# Substitutions in a nanobody directed at the UPF0102 protein E6J67_15185

The target was the bacterial UPF0102 protein E6J67_15185.

Target sequence: MTKARFGALGEEAAAGLLRAGGYRIVARNHRCRLGEVDIIAERGELLVFVEVRTRATSLFGSPEETVDPRKQRRVIAAARDYLAHRGGRGKAARFDVIAVVDGPQGPALTHFENAFDV

Starting nanobody, numbered sequentially along its chain: QVQLVESGGGLVQAGGSLRLSCAASGRTSNIIWIGWFRQAPGKEREIVGAIVWSSNSAYYADSVRGRVTISRDYAQNTVYLQMNSLKPEDTAVYYCAANKPDRRGGPRIVRPYDYWGQGTQVTVSS

Modelled complex:
């Protein structure tokens, strides 16, 4: 039985999910000296910094599983860099996680809004 | 709701090629990806590949790697499955399927595939 994996397409699928939710993608793979963030998206007065995580199993894993604190700090640093140099001033900021889980019938995605705070 | 219609199936000799089409209609704006599946008699349905709707990024199952290409036409709301070097074991009913996000609050869970076409028969003769 062929096992399907969405692998390197996980970030593309996450961007697709955000677009389907009414977000506009404003940056991908934003990096600075202190960190990085996979996707930056906006919707109205909201600017969202999104980390994409690929998991090997289970849609029923810890739905509240957070990005570890070290990774959170890197995402926050990249967000601050973006705001200082690229725009989005005056918008509320939110940090999200999109989990991508491979399954036998293809990938499944879970979008955790407001997954961690500054 | 989304409606999906497959076309392009038929009889083809081994070694030949065939292009299947999956036309999407209805509320298509929130489709995240479209997948191609096949089911041979007496076997479980298996994924052939999938394409992210908003980009040209595609995934292919190992069983067909190197022999198929998935592409899209945004203007026609259509996804194609080009199959080359066909073998008798490729004989199956081919389906396209799509997903859309759940619109409720909280964690948004995307089920693998919510919408399915009726299928198109592909028969590869030896």
């Amino acid at each position: 039985m062929t096992k399907a994996r969405f692998g390197a397409l996980g970030e593309e699928a996450a961007a697709g999910l955000l677009r389907a939710g009414g977000y506009r993608i404003v940056a991908r793979n934003h990096r600075c000296r202190l960190g990085e963030v996979d996707i930056i998206a906006e919707r109205g007065e909201l600017l969202v910094f999104v980390e994409v995580r690929t998991r090997a199993t289970s849609l029923f894993g810890s739905p509240e599983e957070t990005v570890d604190p070290r990774k959170q700090r890197r995402v926050i640093a990249a967000a601050r860099d973006y705001l200082a140099h690229r725009g989005g001033r005056g918008k509320a900021a939110r940090f999200d996680v999109i989990a991508v889980v491979d399954g036998p019938q293809g990938p499944a995605l879970t979008h955790f809004e407001n997954a961690f705070d500054v | 709701q989304v409606q999906l219609v497959e076309s392009g199936g038929g009889l083809v000799q081994a070694g030949g090629s065939l292009r299947l089409s999956c036309a999407a209609s209805g509320r298509t704006s929130n489709i995240i990806w479209i997948g191609w599946f096949r089911q041979a008699p007496g076997k479980e349905r298996e994924i052939v590949g999938a394409i992210v709707w908003s980009s040209n990024s595609a995934y292919y199952a190992d069983s067909v790697r190197g022999r198929v290409t998935i592409s899209r036409d945004y203007a026609q709301n259509t996804v194609y499955l080009q199959m080359n070097s066909l073998k008798p074991e490729d004989t199956a009913v081919y389906y396209c399927a799509a997903n859309k996000p759940d619109r409720r609050g909280g964690p948004r869970i995307v089920r693998p595939y919510d919408y399915w076409g009726q299928g198109t028969q592909v028969t590869v003769s030896s």

All structures and effects described here were computed, and none was confirmed by experiment.

## 1. S55D

S55D placed an aspartate in CDR2 of the nanobody, where serine had formed a hydrogen bond to target E12. In the prediction, the substitution seemed to hurt binding severely, and the starting design remained the current lead. The variant could not be placed reliably on the target, plausibly because a negative charge now faced the negatively charged glutamate.

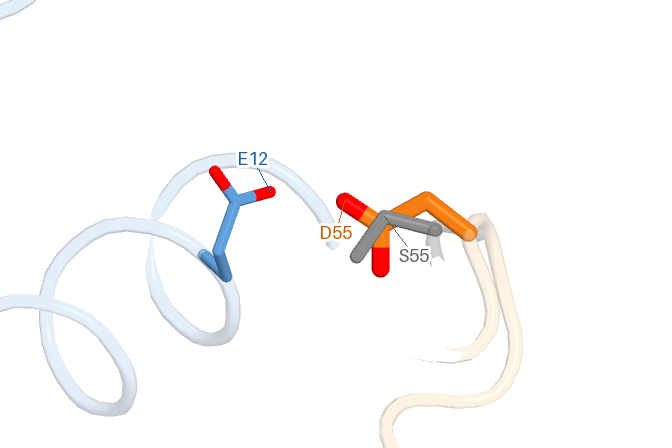
S55D beside target E12, with the old side chain in gray, the new one in orange and target residues in blue. The close-ups each come from a single predicted structure, whose polar contacts are dashed; the text counts only contacts that most of the models share.

## 2. I109Y

I109Y exchanged a CDR3 isoleucine that only grazed target L109 and T110 for tyrosine. The variant's predicted affinity decreased sharply, and it was set aside. No dependable binding mode emerged. The isoleucine's sparse contacts did not explain this, but its neighbours R108 and V110 both formed backbone hydrogen bonds with a target strand, a pairing that a bulky ring between them may have disturbed.

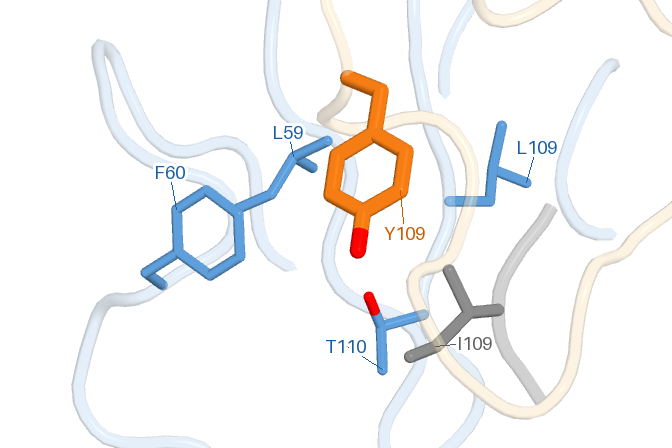
I109Y, superimposed on the earlier design's pose, with target L59, F60, L109 and T110.

## 3. S55R

S55R replaced the CDR2 serine bonded to target E12 with a long, positively charged arginine. One would expect this variant to bind far more weakly than the current lead, which was retained. Its position on the target was uncertain, despite a charge complementary to the glutamate. Since both charges had fared badly, the site probably suited a small, neutral hydrogen-bond donor.

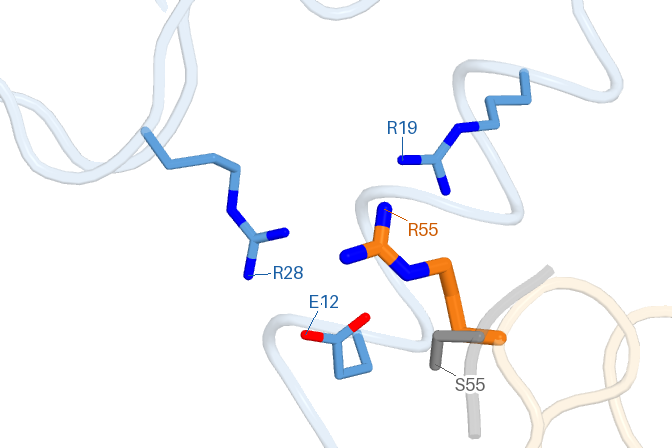
S55R with target E12, R19 and R28.

## 4. P112D

P112D substituted aspartate for a CDR3 proline in marginal contact with target P107. The prediction indicated a probable and large impairment of binding, so the proline stayed. The complex could not be modelled with confidence. Proline restricts the backbone, and its removal may have loosened the loop just beyond the segment paired with the target strand.

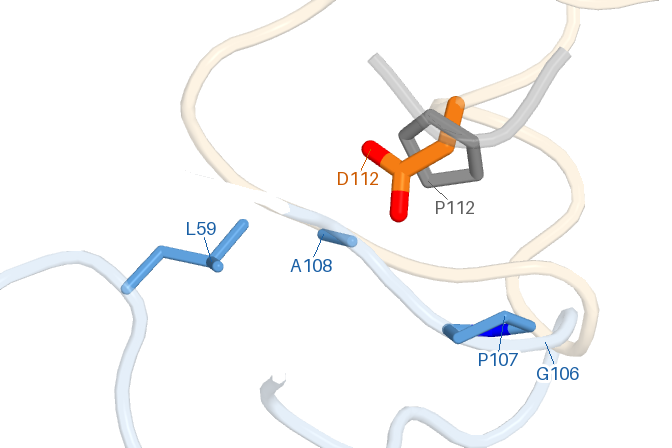
P112D, overlaid on the earlier design's pose, with target L59, G106, P107 and A108.

## 5. P101L

P101L put leucine in place of another CDR3 proline, which rested against L17 in a target helix. The substitution seemed to help predicted binding, and the variant became the current lead. The leucine itself only brushed target L17, while binder V52 gained a contact with target L9. The benefit may therefore have come from a freer loop letting the nanobody settle differently along the helix.

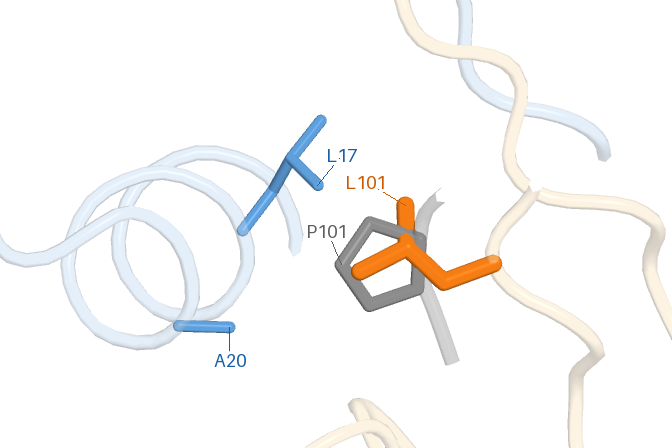
P101L with target L17 and A20.

## 6. V110I

V110I enlarged a CDR3 valine that lay against target L17 and L109 and shared a backbone hydrogen bond with the latter. Computed affinity fell steeply, and the current lead was unchanged. No reliable placement was obtained. The valine bridged the target's helix and strand, where even one extra methylene group might have pushed the paired backbones apart.

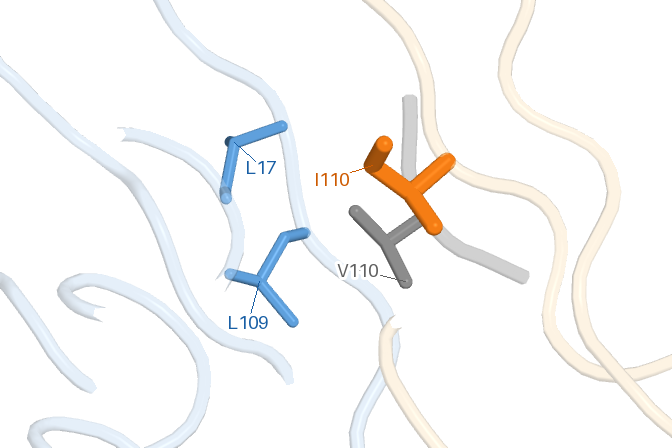
V110I with target L17 and L109.

## 7. P107S

P107S changed the binder's own P107, a CDR3 residue lying against target T110 and F112, to serine. The variant would be expected to bind about as tightly as the current lead, and it was not adopted. Serine made only glancing contact with target T110, H111 and F112, and binder V52 lost its contact with target L9. Neither the rigidity nor the packing of this proline appeared essential.

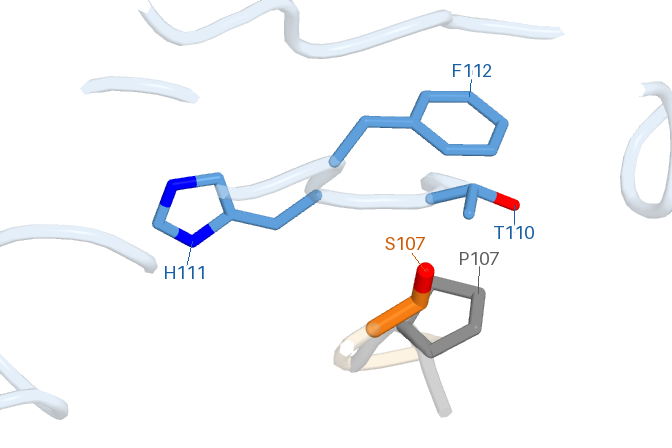
Binder substitution P107S with target T110, H111 and F112.

## 8. Y113I

Y113I replaced a CDR3 tyrosine, then lying against G106 in a target loop, with isoleucine. A major impairment of binding was predicted, and the tyrosine was kept. The variant had no well-defined position on the target. A flat ring can lie closely over the exposed backbone of a glycine, a fit that branched isoleucine probably could not reproduce.

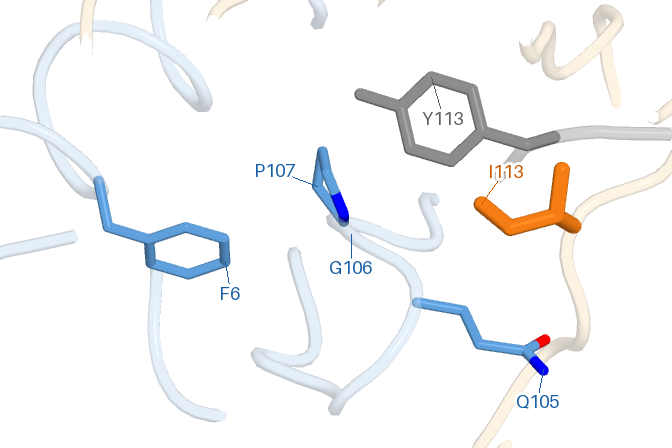
Y113I with target F6, Q105, G106 and P107.

## 9. R108L

R108L introduced leucine for a CDR3 arginine that hydrogen-bonded to the backbone of target L17 and paired, backbone to backbone, with target H111. As modelled, the substitution seemed to hurt binding and was not carried forward. Leucine preserved the pairing and packed against target L17, but could not donate the side-chain hydrogen bond. Nonpolar contact apparently did not make up for arginine's polar tip.

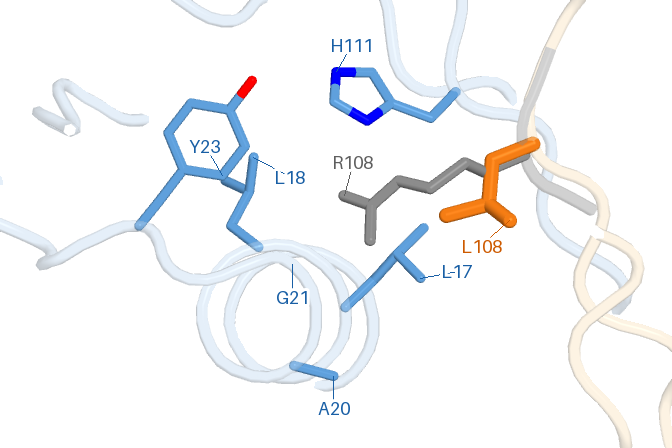
R108L with target L17, L18, A20, G21, Y23 and H111.

## 10. I109W

I109W placed tryptophan at the CDR3 position where isoleucine lightly touched target L109 and T110. Predicted affinity decreased greatly, leaving the current lead in place. The tryptophan did pack against target T110, so closer contact was no guarantee of a better interface. As with tyrosine, a large aromatic residue may have been a poor replacement for a compact, strand-favoring one.

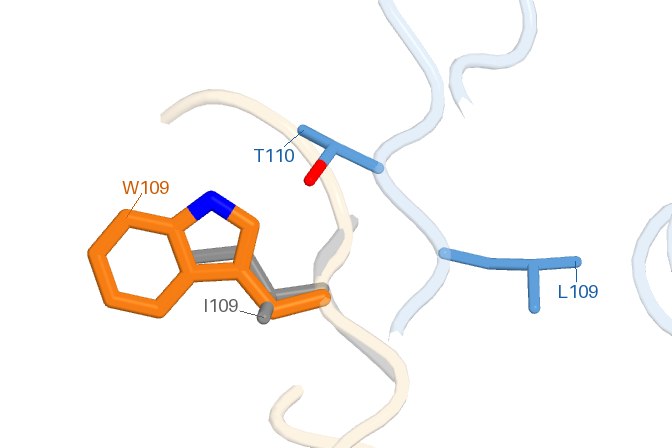
I109W with target L109 and T110.

## 11. P112N

P112N substituted asparagine for the CDR3 proline that, in the current lead, nestled against target G106, P107 and A108. One would expect much weaker binding from this variant, which was discarded. The prediction did not settle on a credible complex. Because asparagine is neutral, charge alone was unlikely to explain the earlier aspartate result, and loss of the proline ring offered a common cause.

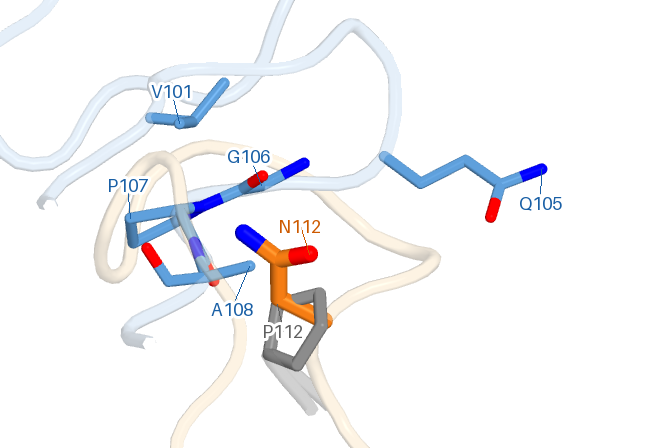
P112N, superimposed on the earlier design's pose, with target V101, Q105, G106, P107 and A108.

## 12. P112I

P112I replaced the same proline, in contact with target G106, P107 and A108, with nonpolar isoleucine. The computed outcome was a probable severe impairment, and the current lead stood. Once more the binding mode was unresolved. With acidic, neutral polar and hydrophobic replacements all faring poorly, the position seemed to depend on proline's particular shape and backbone constraint.

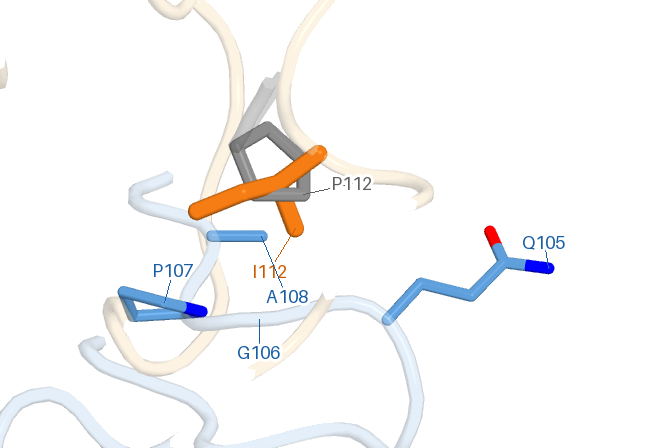
P112I, overlaid on the earlier design's pose, with target Q105, G106, P107 and A108.

## 13. I109S

I109S reduced the CDR3 isoleucine that skimmed target L109 and T110 to a small, polar serine. This seemed to hurt predicted binding, though less than the aromatic substitutions had, and it was not retained. Serine formed a hydrogen bond to target T110, while binder I32 lost contact with target A13. All three replacements lacked isoleucine's β-branching, which may have held this segment extended for strand pairing.

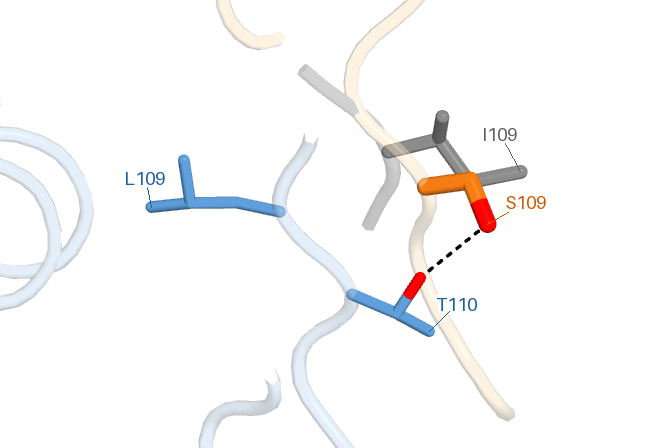
I109S with target L109 and T110.

## 14. V52I

V52I lengthened a CDR2 valine seated against L9, E12 and A13 of the target helix. The variant's predicted affinity increased, and P101L+V52I became the current lead. Isoleucine kept the same partners; elsewhere, binder Y59 gained contact with target M1 and binder P112 lost contact with target A108. The added carbon probably filled spare room along the helix, room that seemed absent at binder position 110.

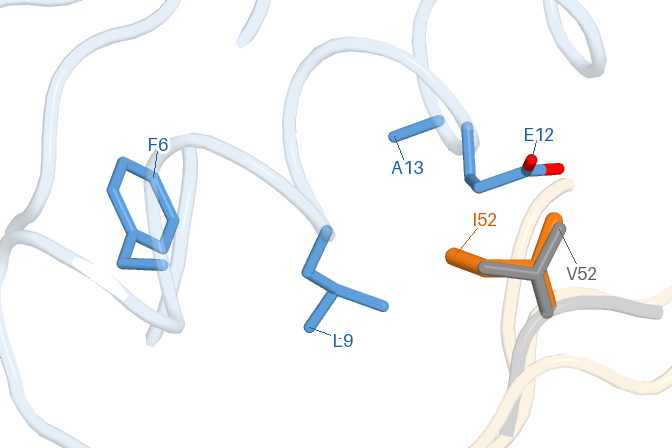
V52I with target F6, L9, E12 and A13.

## 15. R108W

R108W put tryptophan in place of the CDR3 arginine, whose side chain now lay against target L17 and hydrogen-bonded both to that residue's backbone and to target H111. The variant would be expected to bind more weakly than the current lead and was dropped. Only the existing main-chain bond to target H111 survived. Together with R108L, this suggested that hydrophobic bulk could not replace a flexible hydrogen-bond donor near the end of the helix.

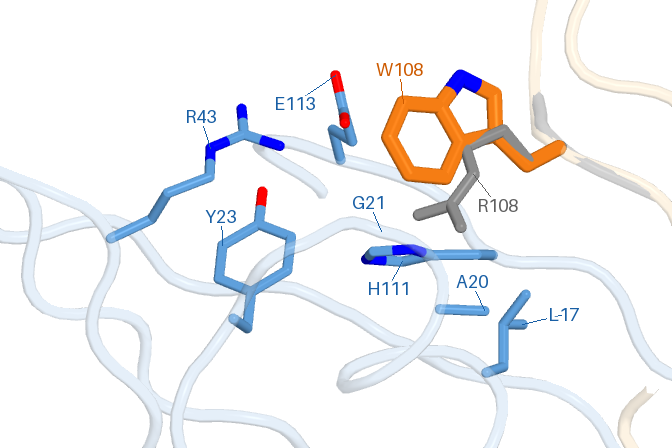
R108W with target L17, A20, G21, Y23, R43, H111 and E113.

## 16. R103V

R103V exchanged a CDR3 arginine, hydrogen-bonded to the backbone of target A20, for valine. The prediction pointed to a probable improvement in binding, and the substitution joined the current lead. Valine made no consistent contact with the target, while binder W33 gained packing against target F6 and binder Y59 lost it against target M1. The local contacts did not explain the gain, which may have arisen indirectly through the conformation of CDR3.

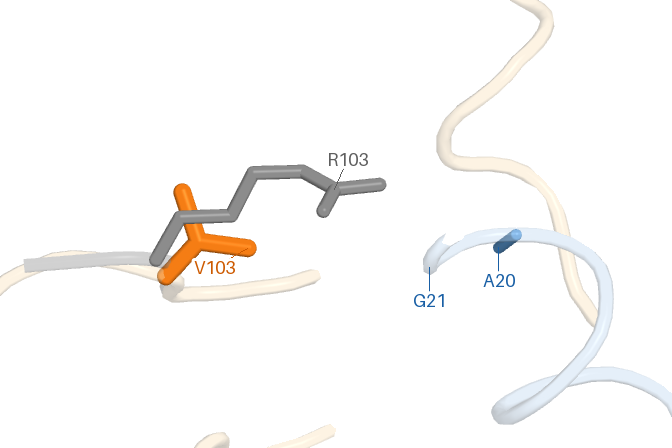
R103V with target A20 and G21.

## 17. A58T

A58T introduced threonine for a CDR2 alanine that scarcely reached target L9. The substitution seemed not to matter for predicted binding, so the current lead was kept. Threonine was similarly peripheral to target L9. Binder S57 gained contact with target E12 as binder Y59 lost contact with target R5, shifts that may have offset each other or counted for little.

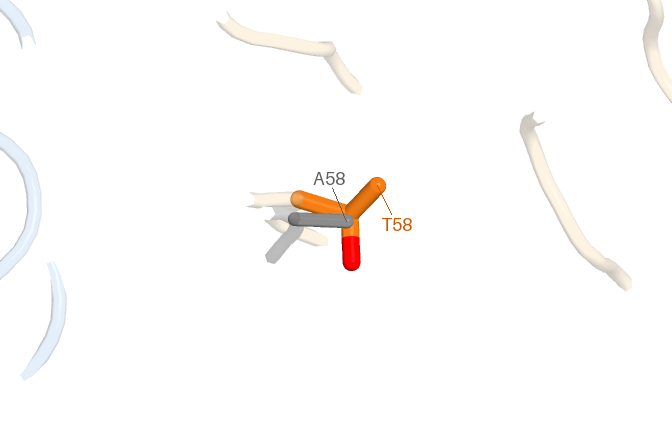
A58T, with no target residue near enough to be drawn.

## 18. I32V

I32V shortened a CDR1 isoleucine that covered A13, G16 and L17 of the target helix. Modelled affinity decreased, and the substitution was not adopted. Valine still met target G16 and L17 but no longer reached A13. Binder W33 and I52 lost contact with target F6, and binder Y59 with target R5, although binder S54, S57 and Y113 gained packing against target R19, E12 and Q105, respectively. The longer side chain probably better filled the hollow left by the target's alanine and glycine.

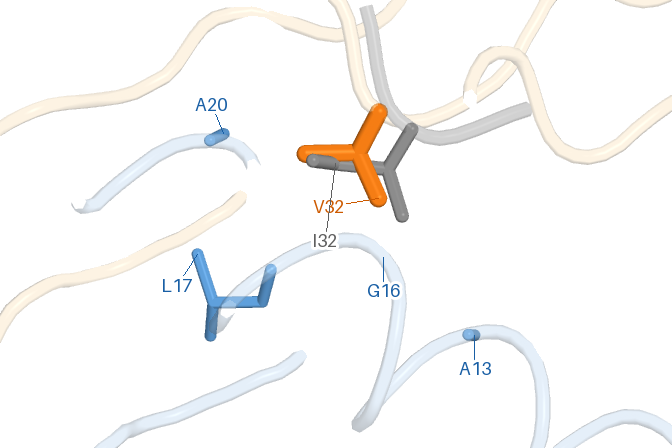
I32V with target A13, G16, L17 and A20.

## The resulting design and the target's preferences

The best design was P101L+V52I+R103V. It had a confidently modelled interface and was predicted to bind far better than the starting nanobody.

Final sequence: QVQLVESGGGLVQAGGSLRLSCAASGRTSNIIWIGWFRQAPGKEREIVGAIIWSSNSAYYADSVRGRVTISRDYAQNTVYLQMNSLKPEDTAVYYCAANKLDVRGGPRIVRPYDYWGQGTQVTVSS

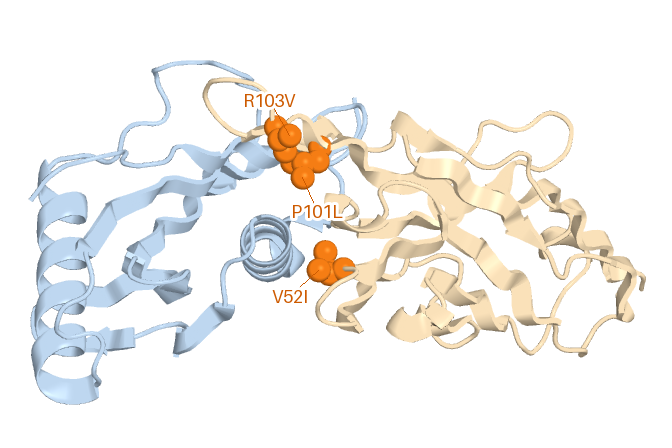
The final complex, with the target in pale blue, the binder in pale orange and the side chains of P101L+V52I+R103V as orange spheres.

Along the target helix, the predictions favored closely fitted nonpolar side chains. Isoleucine was preferred to valine at binder positions 32 and 52, which together covered target F6, L9, E12, A13, G16 and L17. Binder W33 and Y59 added aromatic packing, and S54 bonded to target R19, although none of these was varied. Opposite target E12, the small, neutral S55 was strongly preferred to aspartate or arginine.

Along the target strand and the preceding loop, the predictions favored preserving CDR3 residues 108 to 110, whose backbone paired with target L109 and H111. This meant a long, polar arginine at binder position 108, a β-branched isoleucine at 109 and a compact valine at 110, followed by proline at 112 and an aromatic tyrosine at 113. The changes to avoid were hydrophobic replacement at 108, aromatic or small polar residues at 109, added bulk at 110 and loss of either ring at 112 or 113.

Binder positions 58 and 107 each tolerated the one substitution tried. Leucine at 101 and valine at 103 were favored despite modest or absent direct contact, suggesting that predicted binding to this target also depended on residues that shaped the loop.